The target was a RelE family toxin from a type II toxin-antitoxin system of Actinotignum.

Target sequence: MRWCVILAWKISVTAEAGKSLGRLDPSISKRIAAFIRELGSLSDPRLRGKALTGNRAGFWRYRVGNYRIIARIMEQELCVVIVSISHRRDIYQTR

Its site comprised Ile6 to Lys10, Ser41 to Asp44 with nearby Arg46 and Leu47, and Glu75 to Leu78. An 89-residue minibinder faced this surface with its second and third helices.

Starting binder: SRREKLLKLLKKLESQVKSAKKDKKSKGAFSDEKRERLLNLIKNITKALLAGESIPKVKRMMRIVLRNLKKYNPNSKPFVKEARKILKQ

A model of the two together, with the target as the first chain:
Amino acid sequence: MRWCVILAWKISVTAEAGKSLGRLDPSISKRIAAFIRELGSLSDPRLRGKALTGNRAGFWRYRVGNYRIIARIMEQELCVVIVSISHRRDIYQTR
Amino acid sequence: SRREKLLKLLKKLESQVKSAKKDKKSKGAFSDEKRERLLNLIKNITKALLAGESIPKVKRMMRIVLRNLKKYNPNSKPFVKEARKILKQ
Repeated sequence: MRWCVILAWKISVTAEAGKSLGRLDPSISKRIAAFIRELGSLSDPRLRGKALTGNRAGFWRYRVGNYRIIARIMEQELCVVIVSISHRRDIYQTR
Repeated sequence: SRREKLLKLLKKLESQVKSAKKDKKSKGAFSDEKRERLLNLIKNITKALLAGESIPKVKRMMRIVLRNLKKYNPNSKPFVKEARKILKQ
């Protein structure tokens, strides 16, 4: 028997982000996946993240440990699209 | 009060979403899944309002529900128009 909870926001993961998630150590992959599910349960997934500016305006950034998650929020679809997951190596060059 | 007006509107919005007719066999149209997502979003917005979330943010989230309801259930257009008037206040 399978439990399926339908969240307020649908989570969609790009092929690239999914491959990145699959290459991670299982413990960090589980943490990131749990965070992503939590986004779907919010009234506004923007509450946990930071809007990007400049050439990346329209995207949102989230952090889990040393990893950065980039997402686009599609309001008309009630969907959060996870675009990329990357390590924040060389982060001291950004604020 | 403004919060009481928004609470009343959220209850009407919930009723509209519950009673919206299912679109027959159209993928990506108003499905049982889309209905459940909207109902859960309404519940989350109501909790935020009761917890003291700012009125502008609550209204913004309510506009998201209205946009989705109108898109996936065009019969709701008159309700959506009236609801938007209330939110403009």

All structures and changes in binding were computed, not measured. Each mutant was compared with the baseline, the best design up to that point. Residues belong to the binder unless assigned to the target.

## Mutant 1

With p.Ile64Met + p.Arg67Asn, predicted affinity was about unchanged, and the baseline stayed. In helix 3, Met64 kept isoleucine's contacts with target Trp9 and Glu75 and added target Asp44. The short, neutral Asn67 lost arginine's salt bridge to target Glu75 and its contact with target Gln76. Gains and losses may have offset each other.

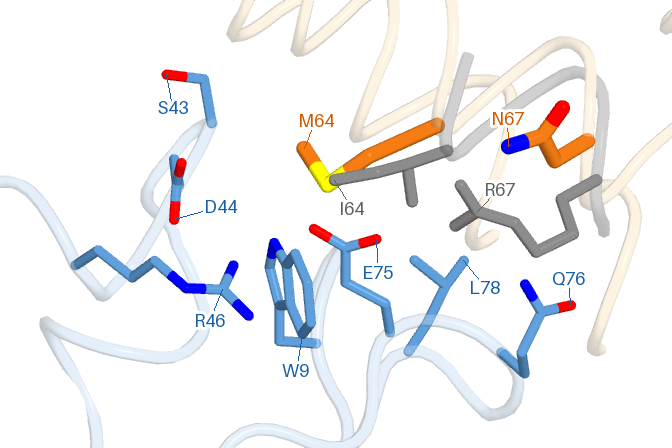
Edits p.Ile64Met + p.Arg67Asn near target Trp9, Asp44, Glu75 and Gln76, with old side chains gray, new ones orange and target residues blue. These views use one predicted model apiece and draw its polar contacts as dashes; only those that persist from model to model count as bonds in the text.

## Mutant 2

The p.Arg37Ala + p.Leu41Tyr + p.Ile45Leu mutant ranked far lower, with no reliable binding pose. In helix 2, Arg37 had hydrogen-bonded to the backbone of target Leu7, which alanine's side chain cannot do. Leu41 had nestled against target Ala8, Ser43 and Leu78, where tyrosine may have been too bulky. Ile45 had only grazed target Ser43.

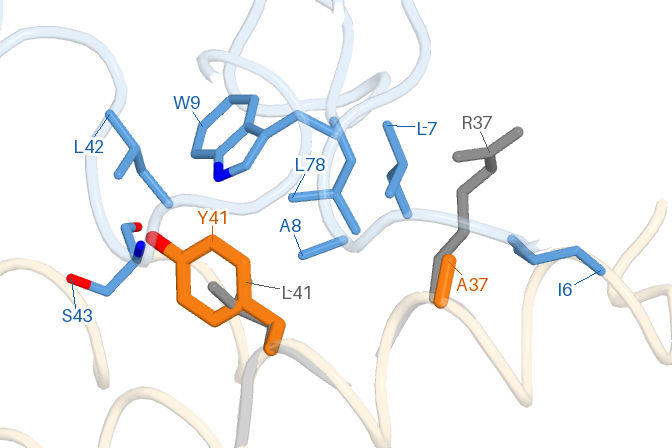
Edits p.Arg37Ala + p.Leu41Tyr, overlaid on the earlier pose, near target Leu7, Ala8, Ser43 and Leu78.

## Mutant 3

Predicted affinity fell sharply with p.Leu41Ile + p.Ile45Lys, and the binder could not be placed reliably. Isoleucine branches closer to the backbone than leucine and may have fitted poorly against target Ala8, while Lys45 introduced a charge one helical turn away.

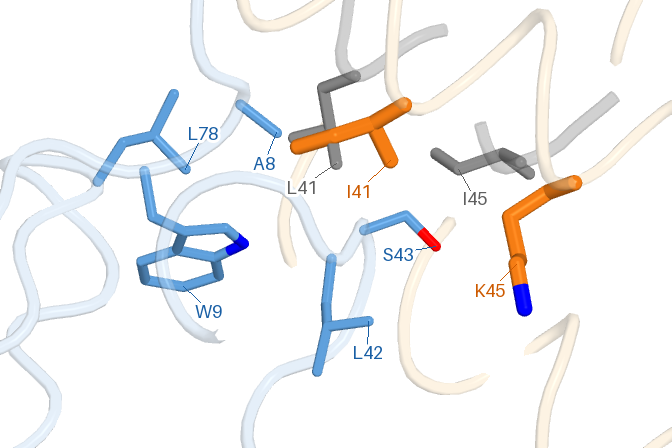
Edits p.Leu41Ile + p.Ile45Lys near target Ala8, Ser43 and Leu78.

## Mutant 4

The combination p.Arg37Leu + p.Ile64Lys + p.Tyr72Ser was predicted to be very harmful and left the pose uncertain. Leucine lacked arginine's hydrogen-bond donors, and lysine put a charge where Ile64 had met target Trp9. Tyr72 had only brushed target Gln76, making its loss a less likely cause.

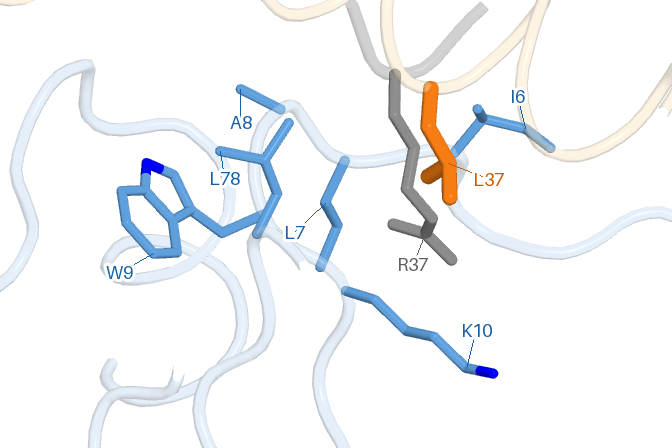
Edit p.Arg37Leu near target Ile6, Leu7, Ala8 and Lys10.

## Mutant 5

The p.Leu41Val + p.Asn68Asp + p.Tyr72Arg mutant ranked far lower and had no dependable pose. Valine shortened the hydrophobic side chain at 41. Asn68, in helix 3, had hydrogen-bonded to the backbone of target Glu75 and touched target Leu78. Aspartate lacks its amide donor and may have been repelled by nearby target glutamates.

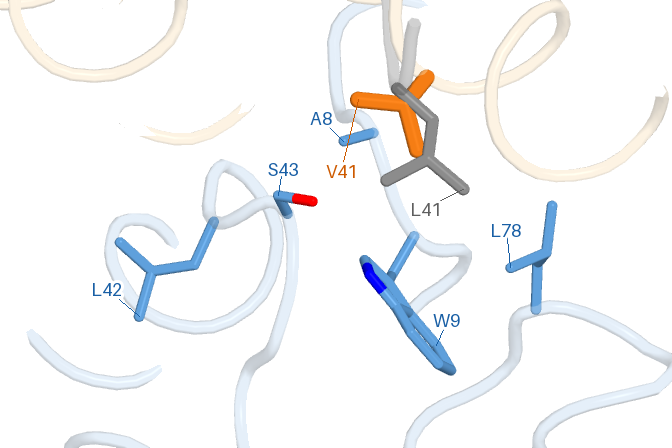
Edit p.Leu41Val near target Ala8, Ser43 and Leu78.

## Mutant 6

With p.Glu36Ile + p.Arg37Gln + p.Asn68Trp, predicted affinity fell steeply and no convincing complex emerged. Glu36 had rested against target Ile6, seemingly a suitable neighbor for isoleucine. However, glutamine lacked arginine's reach and charge, and tryptophan replaced a compact hydrogen-bonding amide with a large ring system.

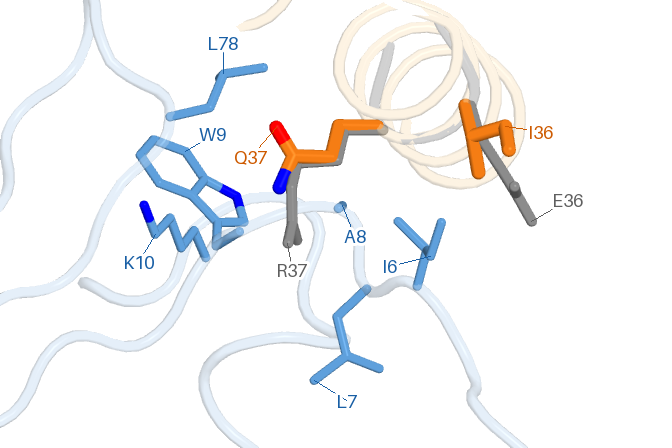
Edits p.Glu36Ile + p.Arg37Gln, overlaid on the earlier pose, near target Ile6, Leu7 and Ala8.

## Mutant 7

Together, p.Leu38Val + p.Leu41Met + p.Ile45Asn were predicted to be strongly harmful, with the binder's placement unresolved. Both leucines had touched target Leu78. Shortening one, making the other more flexible and turning position 45 polar plausibly disrupted the hydrophobic face of helix 2.

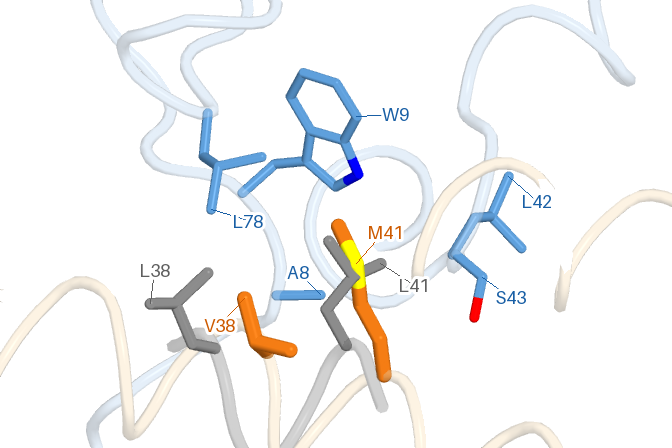
Edits p.Leu38Val + p.Leu41Met near target Ala8, Ser43 and Leu78.

## Mutant 8

The p.Glu36Leu + p.Arg37His + p.Asn68Asp mutant ranked far lower, again without a trustworthy pose. Histidine is much shorter than arginine, and aspartate cannot donate as asparagine does. Both backbone hydrogen bonds may have been lost, with Leu36 unable to compensate beside target Ile6.

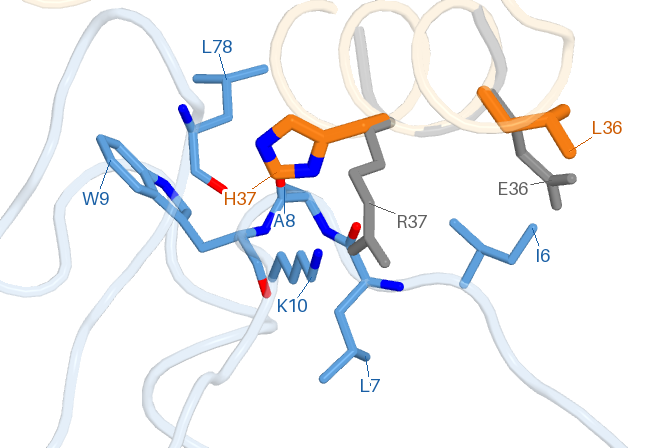
Edits p.Glu36Leu + p.Arg37His, overlaid on the earlier pose, near target Ile6, Leu7 and Ala8.

## Mutant 9

Predicted affinity rose greatly with p.Ile55His + p.Met61Ala, which became the baseline. Both positions lay in helix 3, and 55 made no lasting target contact before or after. Ala61 kept methionine's contact with target Ser43 but not Asp44.

Elsewhere, Arg37 left target Leu7 and Lys10 and hydrogen-bonded to the backbone of target Ala8, Glu77 and Leu78. Arg60 also lost its like-charge approach to target Arg46. The smaller residue at 61 may have let the binder settle differently, although neither edit was tested alone.

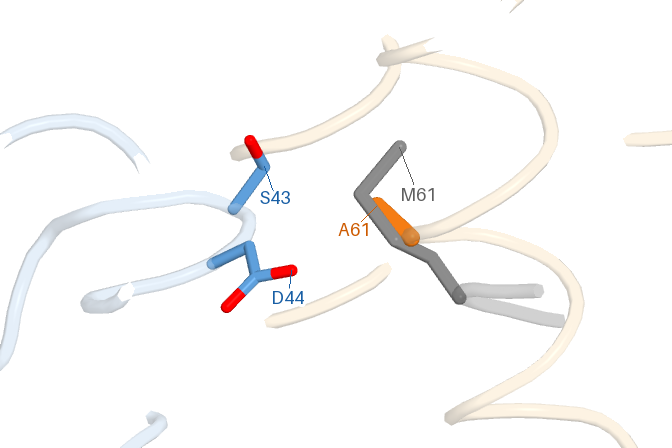
Edit p.Met61Ala near target Ser43 and Asp44.

## Mutant 10

The p.Glu33Asp + p.Asn40Val + p.Lys57Asp mutant ranked higher and was carried forward. Asp33 lost a marginal contact with target Lys10. Val40 gave up asparagine's hydrogen bond to the backbone of target Ile6 but offered target Ala8 a nonpolar neighbor. Asp57, like lysine, touched target Leu47, and its negative charge may have better suited nearby target Arg46. Glu53, in a loop, gained a hydrogen bond to target Ser43.

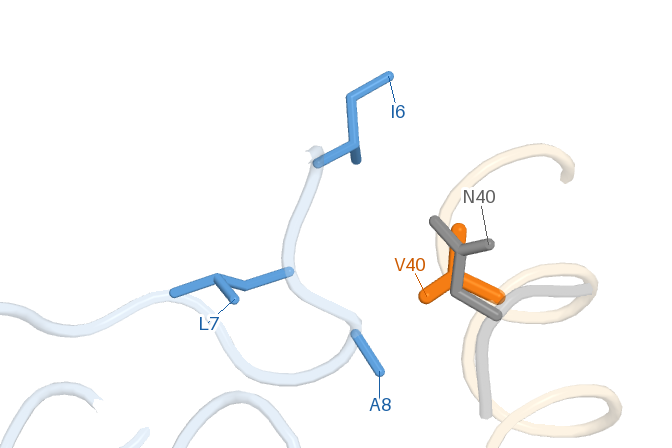
Edit p.Asn40Val near target Ile6, Leu7 and Ala8.

## Mutant 11

The pair p.Arg37Phe + p.Ile64Arg was predicted to be very harmful and gave no credible pose. Phenylalanine could not reproduce arginine's bonds to the target backbone, and Arg64 placed a long, charged side chain at the hydrophobic contact with target Trp9.

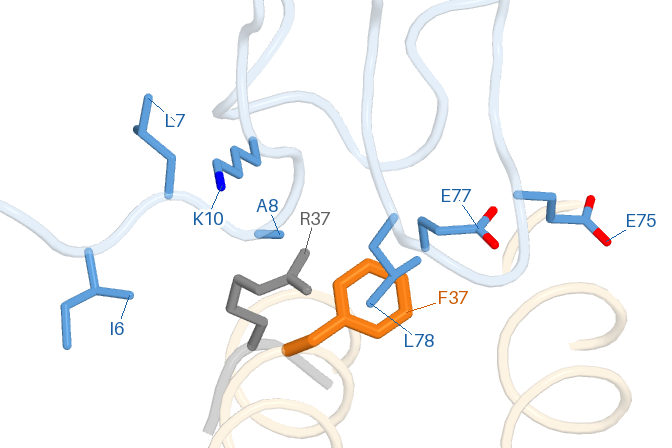
Edit p.Arg37Phe, overlaid on the earlier pose, near target Ala8, Glu77 and Leu78.

## Mutant 12

With p.Arg37Trp + p.Leu41Trp, predicted affinity fell heavily and the binding mode became uncertain. Both original residues had lain against target Ala8, so indole rings on successive helical turns probably crowded that spot, besides removing arginine's hydrogen bonds.

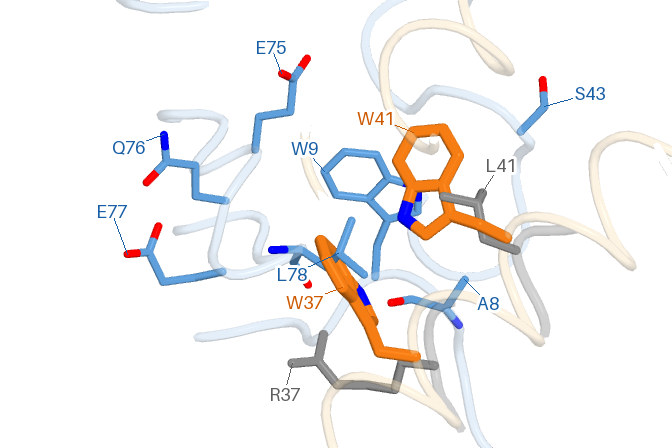
Edits p.Arg37Trp + p.Leu41Trp, overlaid on the earlier pose, near target Ala8, Ser43 and Leu78.

## Mutant 13

The p.Arg37Tyr + p.Ile45Ala + p.Arg60Ser mutant ranked far lower and could not be positioned with confidence. Tyrosine's hydroxyl was probably a poor substitute for the branched array of donors on arginine. Alanine also trimmed a side chain that now lay against target Ser43, whereas Arg60 had only skimmed target Asp44.

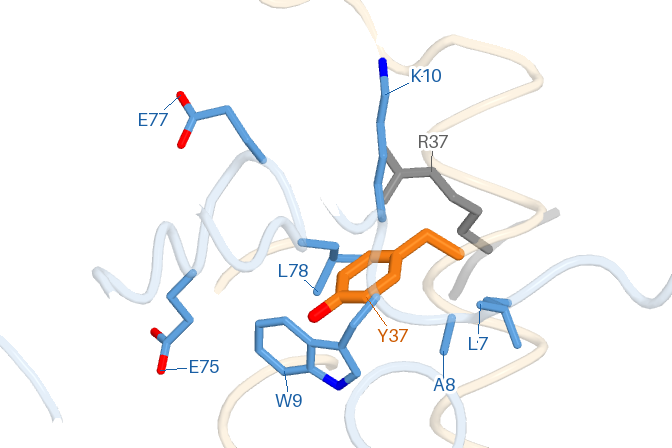
Edit p.Arg37Tyr, overlaid on the earlier pose, near target Ala8, Glu77 and Leu78.

## Mutant 14

Predicted affinity fell sharply for p.Glu53Gln + p.Asp57Glu + p.Asn68Lys, with no dependable pose. The first two edits were chemically modest, at contacts with target Ser43 and Leu47 respectively. Lys68 was the likelier cause, since it may have been too long to reproduce asparagine's bond to the backbone of target Glu75.

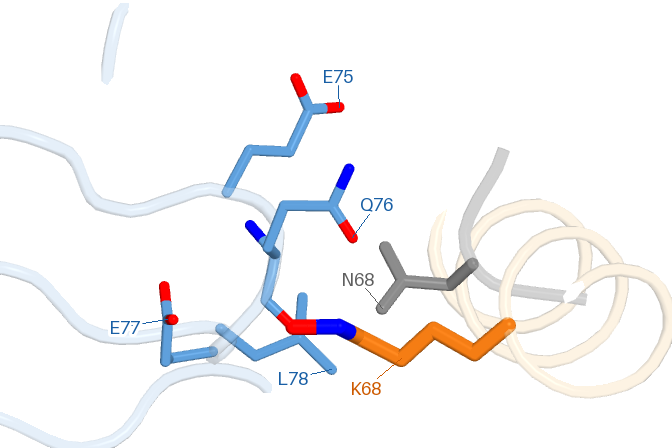
Edit p.Asn68Lys near target Glu75, Gln76, Glu77 and Leu78.

## Mutant 15

The p.Ala48Asn + p.Glu53Ser mutant ranked far lower. Asn48, in helix 2, formed a hydrogen bond to target Ser43, which alanine had only brushed, while Ser53 lost glutamate's bond to that residue. Farther away, Arg37 lost its backbone bonds to target Ala8 and Leu78. The new bond may have come with an unfavorable shift of the helix.

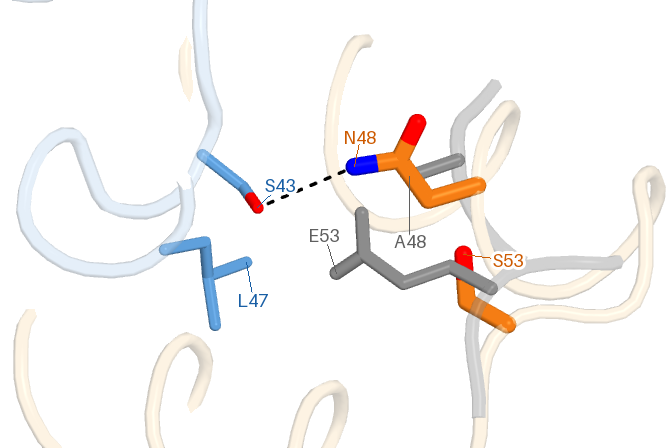
Edits p.Ala48Asn + p.Glu53Ser near target Ser43 and Leu47.

## Mutant 16

The edits p.Ala61Asp + p.Ile64Tyr were predicted to be strongly harmful and left no reliable pose. Aspartate brought a negative charge to the contact with target Ser43, next to acidic target Asp44. Tyrosine may have overfilled the space bounded by target Trp9, Asp44 and Glu75.

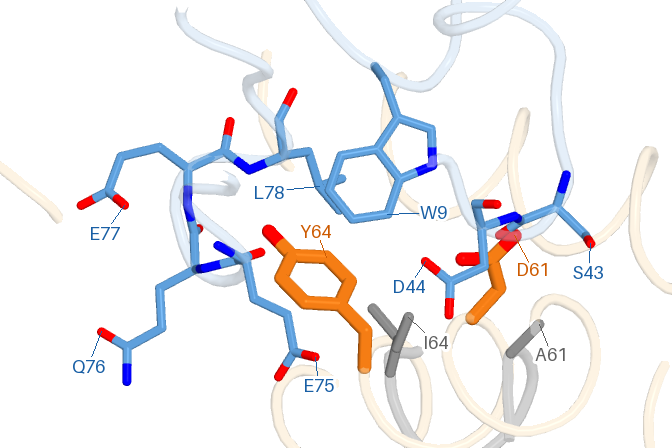
Edits p.Ala61Asp + p.Ile64Tyr, overlaid on the earlier pose, near target Trp9, Ser43, Asp44 and Glu75.

## Mutant 17

With p.Glu53Leu + p.Arg67Ile + p.Tyr72Arg, predicted affinity rose, and the mutant became the baseline. Leu53 exchanged the hydrogen bond to target Ser43 for a hydrophobic contact with target Leu47. Ile67 gave up the salt bridge to target Glu75 and leaned against target Gln76. Arg72 hydrogen-bonded to the backbone of that glutamine, while Lys71 gained a salt bridge to target Glu77. The edits shared the credit, but the result suggested that mutant 5, which also carried Arg72, had suffered from its other changes.

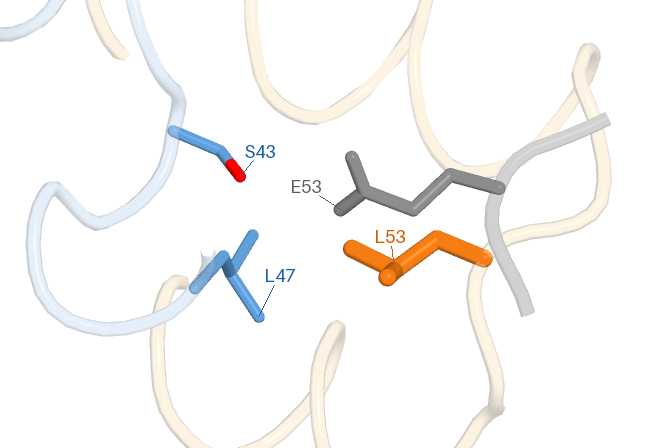
Edit p.Glu53Leu near target Ser43 and Leu47.

## What the predictions favored

The best design combined the edits of mutants 9, 10 and 17. It ranked far higher than the start and had a confidently predicted interface.

Final binder: SRREKLLKLLKKLESQVKSAKKDKKSKGAFSDDKRERLLVLIKNITKALLAGLSHPDVKRAMRIVLINLKKRNPNSKPFVKEARKILKQ

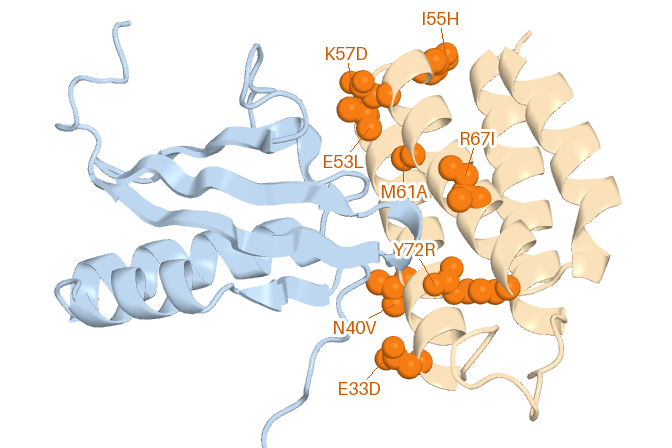
The final complex, with the target pale blue, the binder pale orange and side chains that differ from the start as orange spheres.

The predictions favored hydrogen bonds to the target's backbone: from Arg37 to target Ala8, Glu77 and Leu78, from Asn44 to target Ser41, from Asn68 to target Glu75, and from Arg72 to target Gln76. Around these they favored aliphatic side chains: Leu38, Val40, Leu41 and Ile45 along target Leu78, Ala8 and Ser43, Leu53 beside target Leu47, Ile64 against target Trp9, and Ile67 by target Gln76. A small residue suited position 61. Arg60 and Lys71 complemented target Asp44 and Glu77, whereas the salt bridge from position 67 appeared dispensable.

Every mutant that replaced Arg37, Leu41, Ile45 or Asn68, or put a charged or aromatic residue at 64, ranked far lower. These edits always came with others, so individual blame remained uncertain. The predictions nevertheless favored avoiding them and keeping the center of the interface free of added bulk or charge.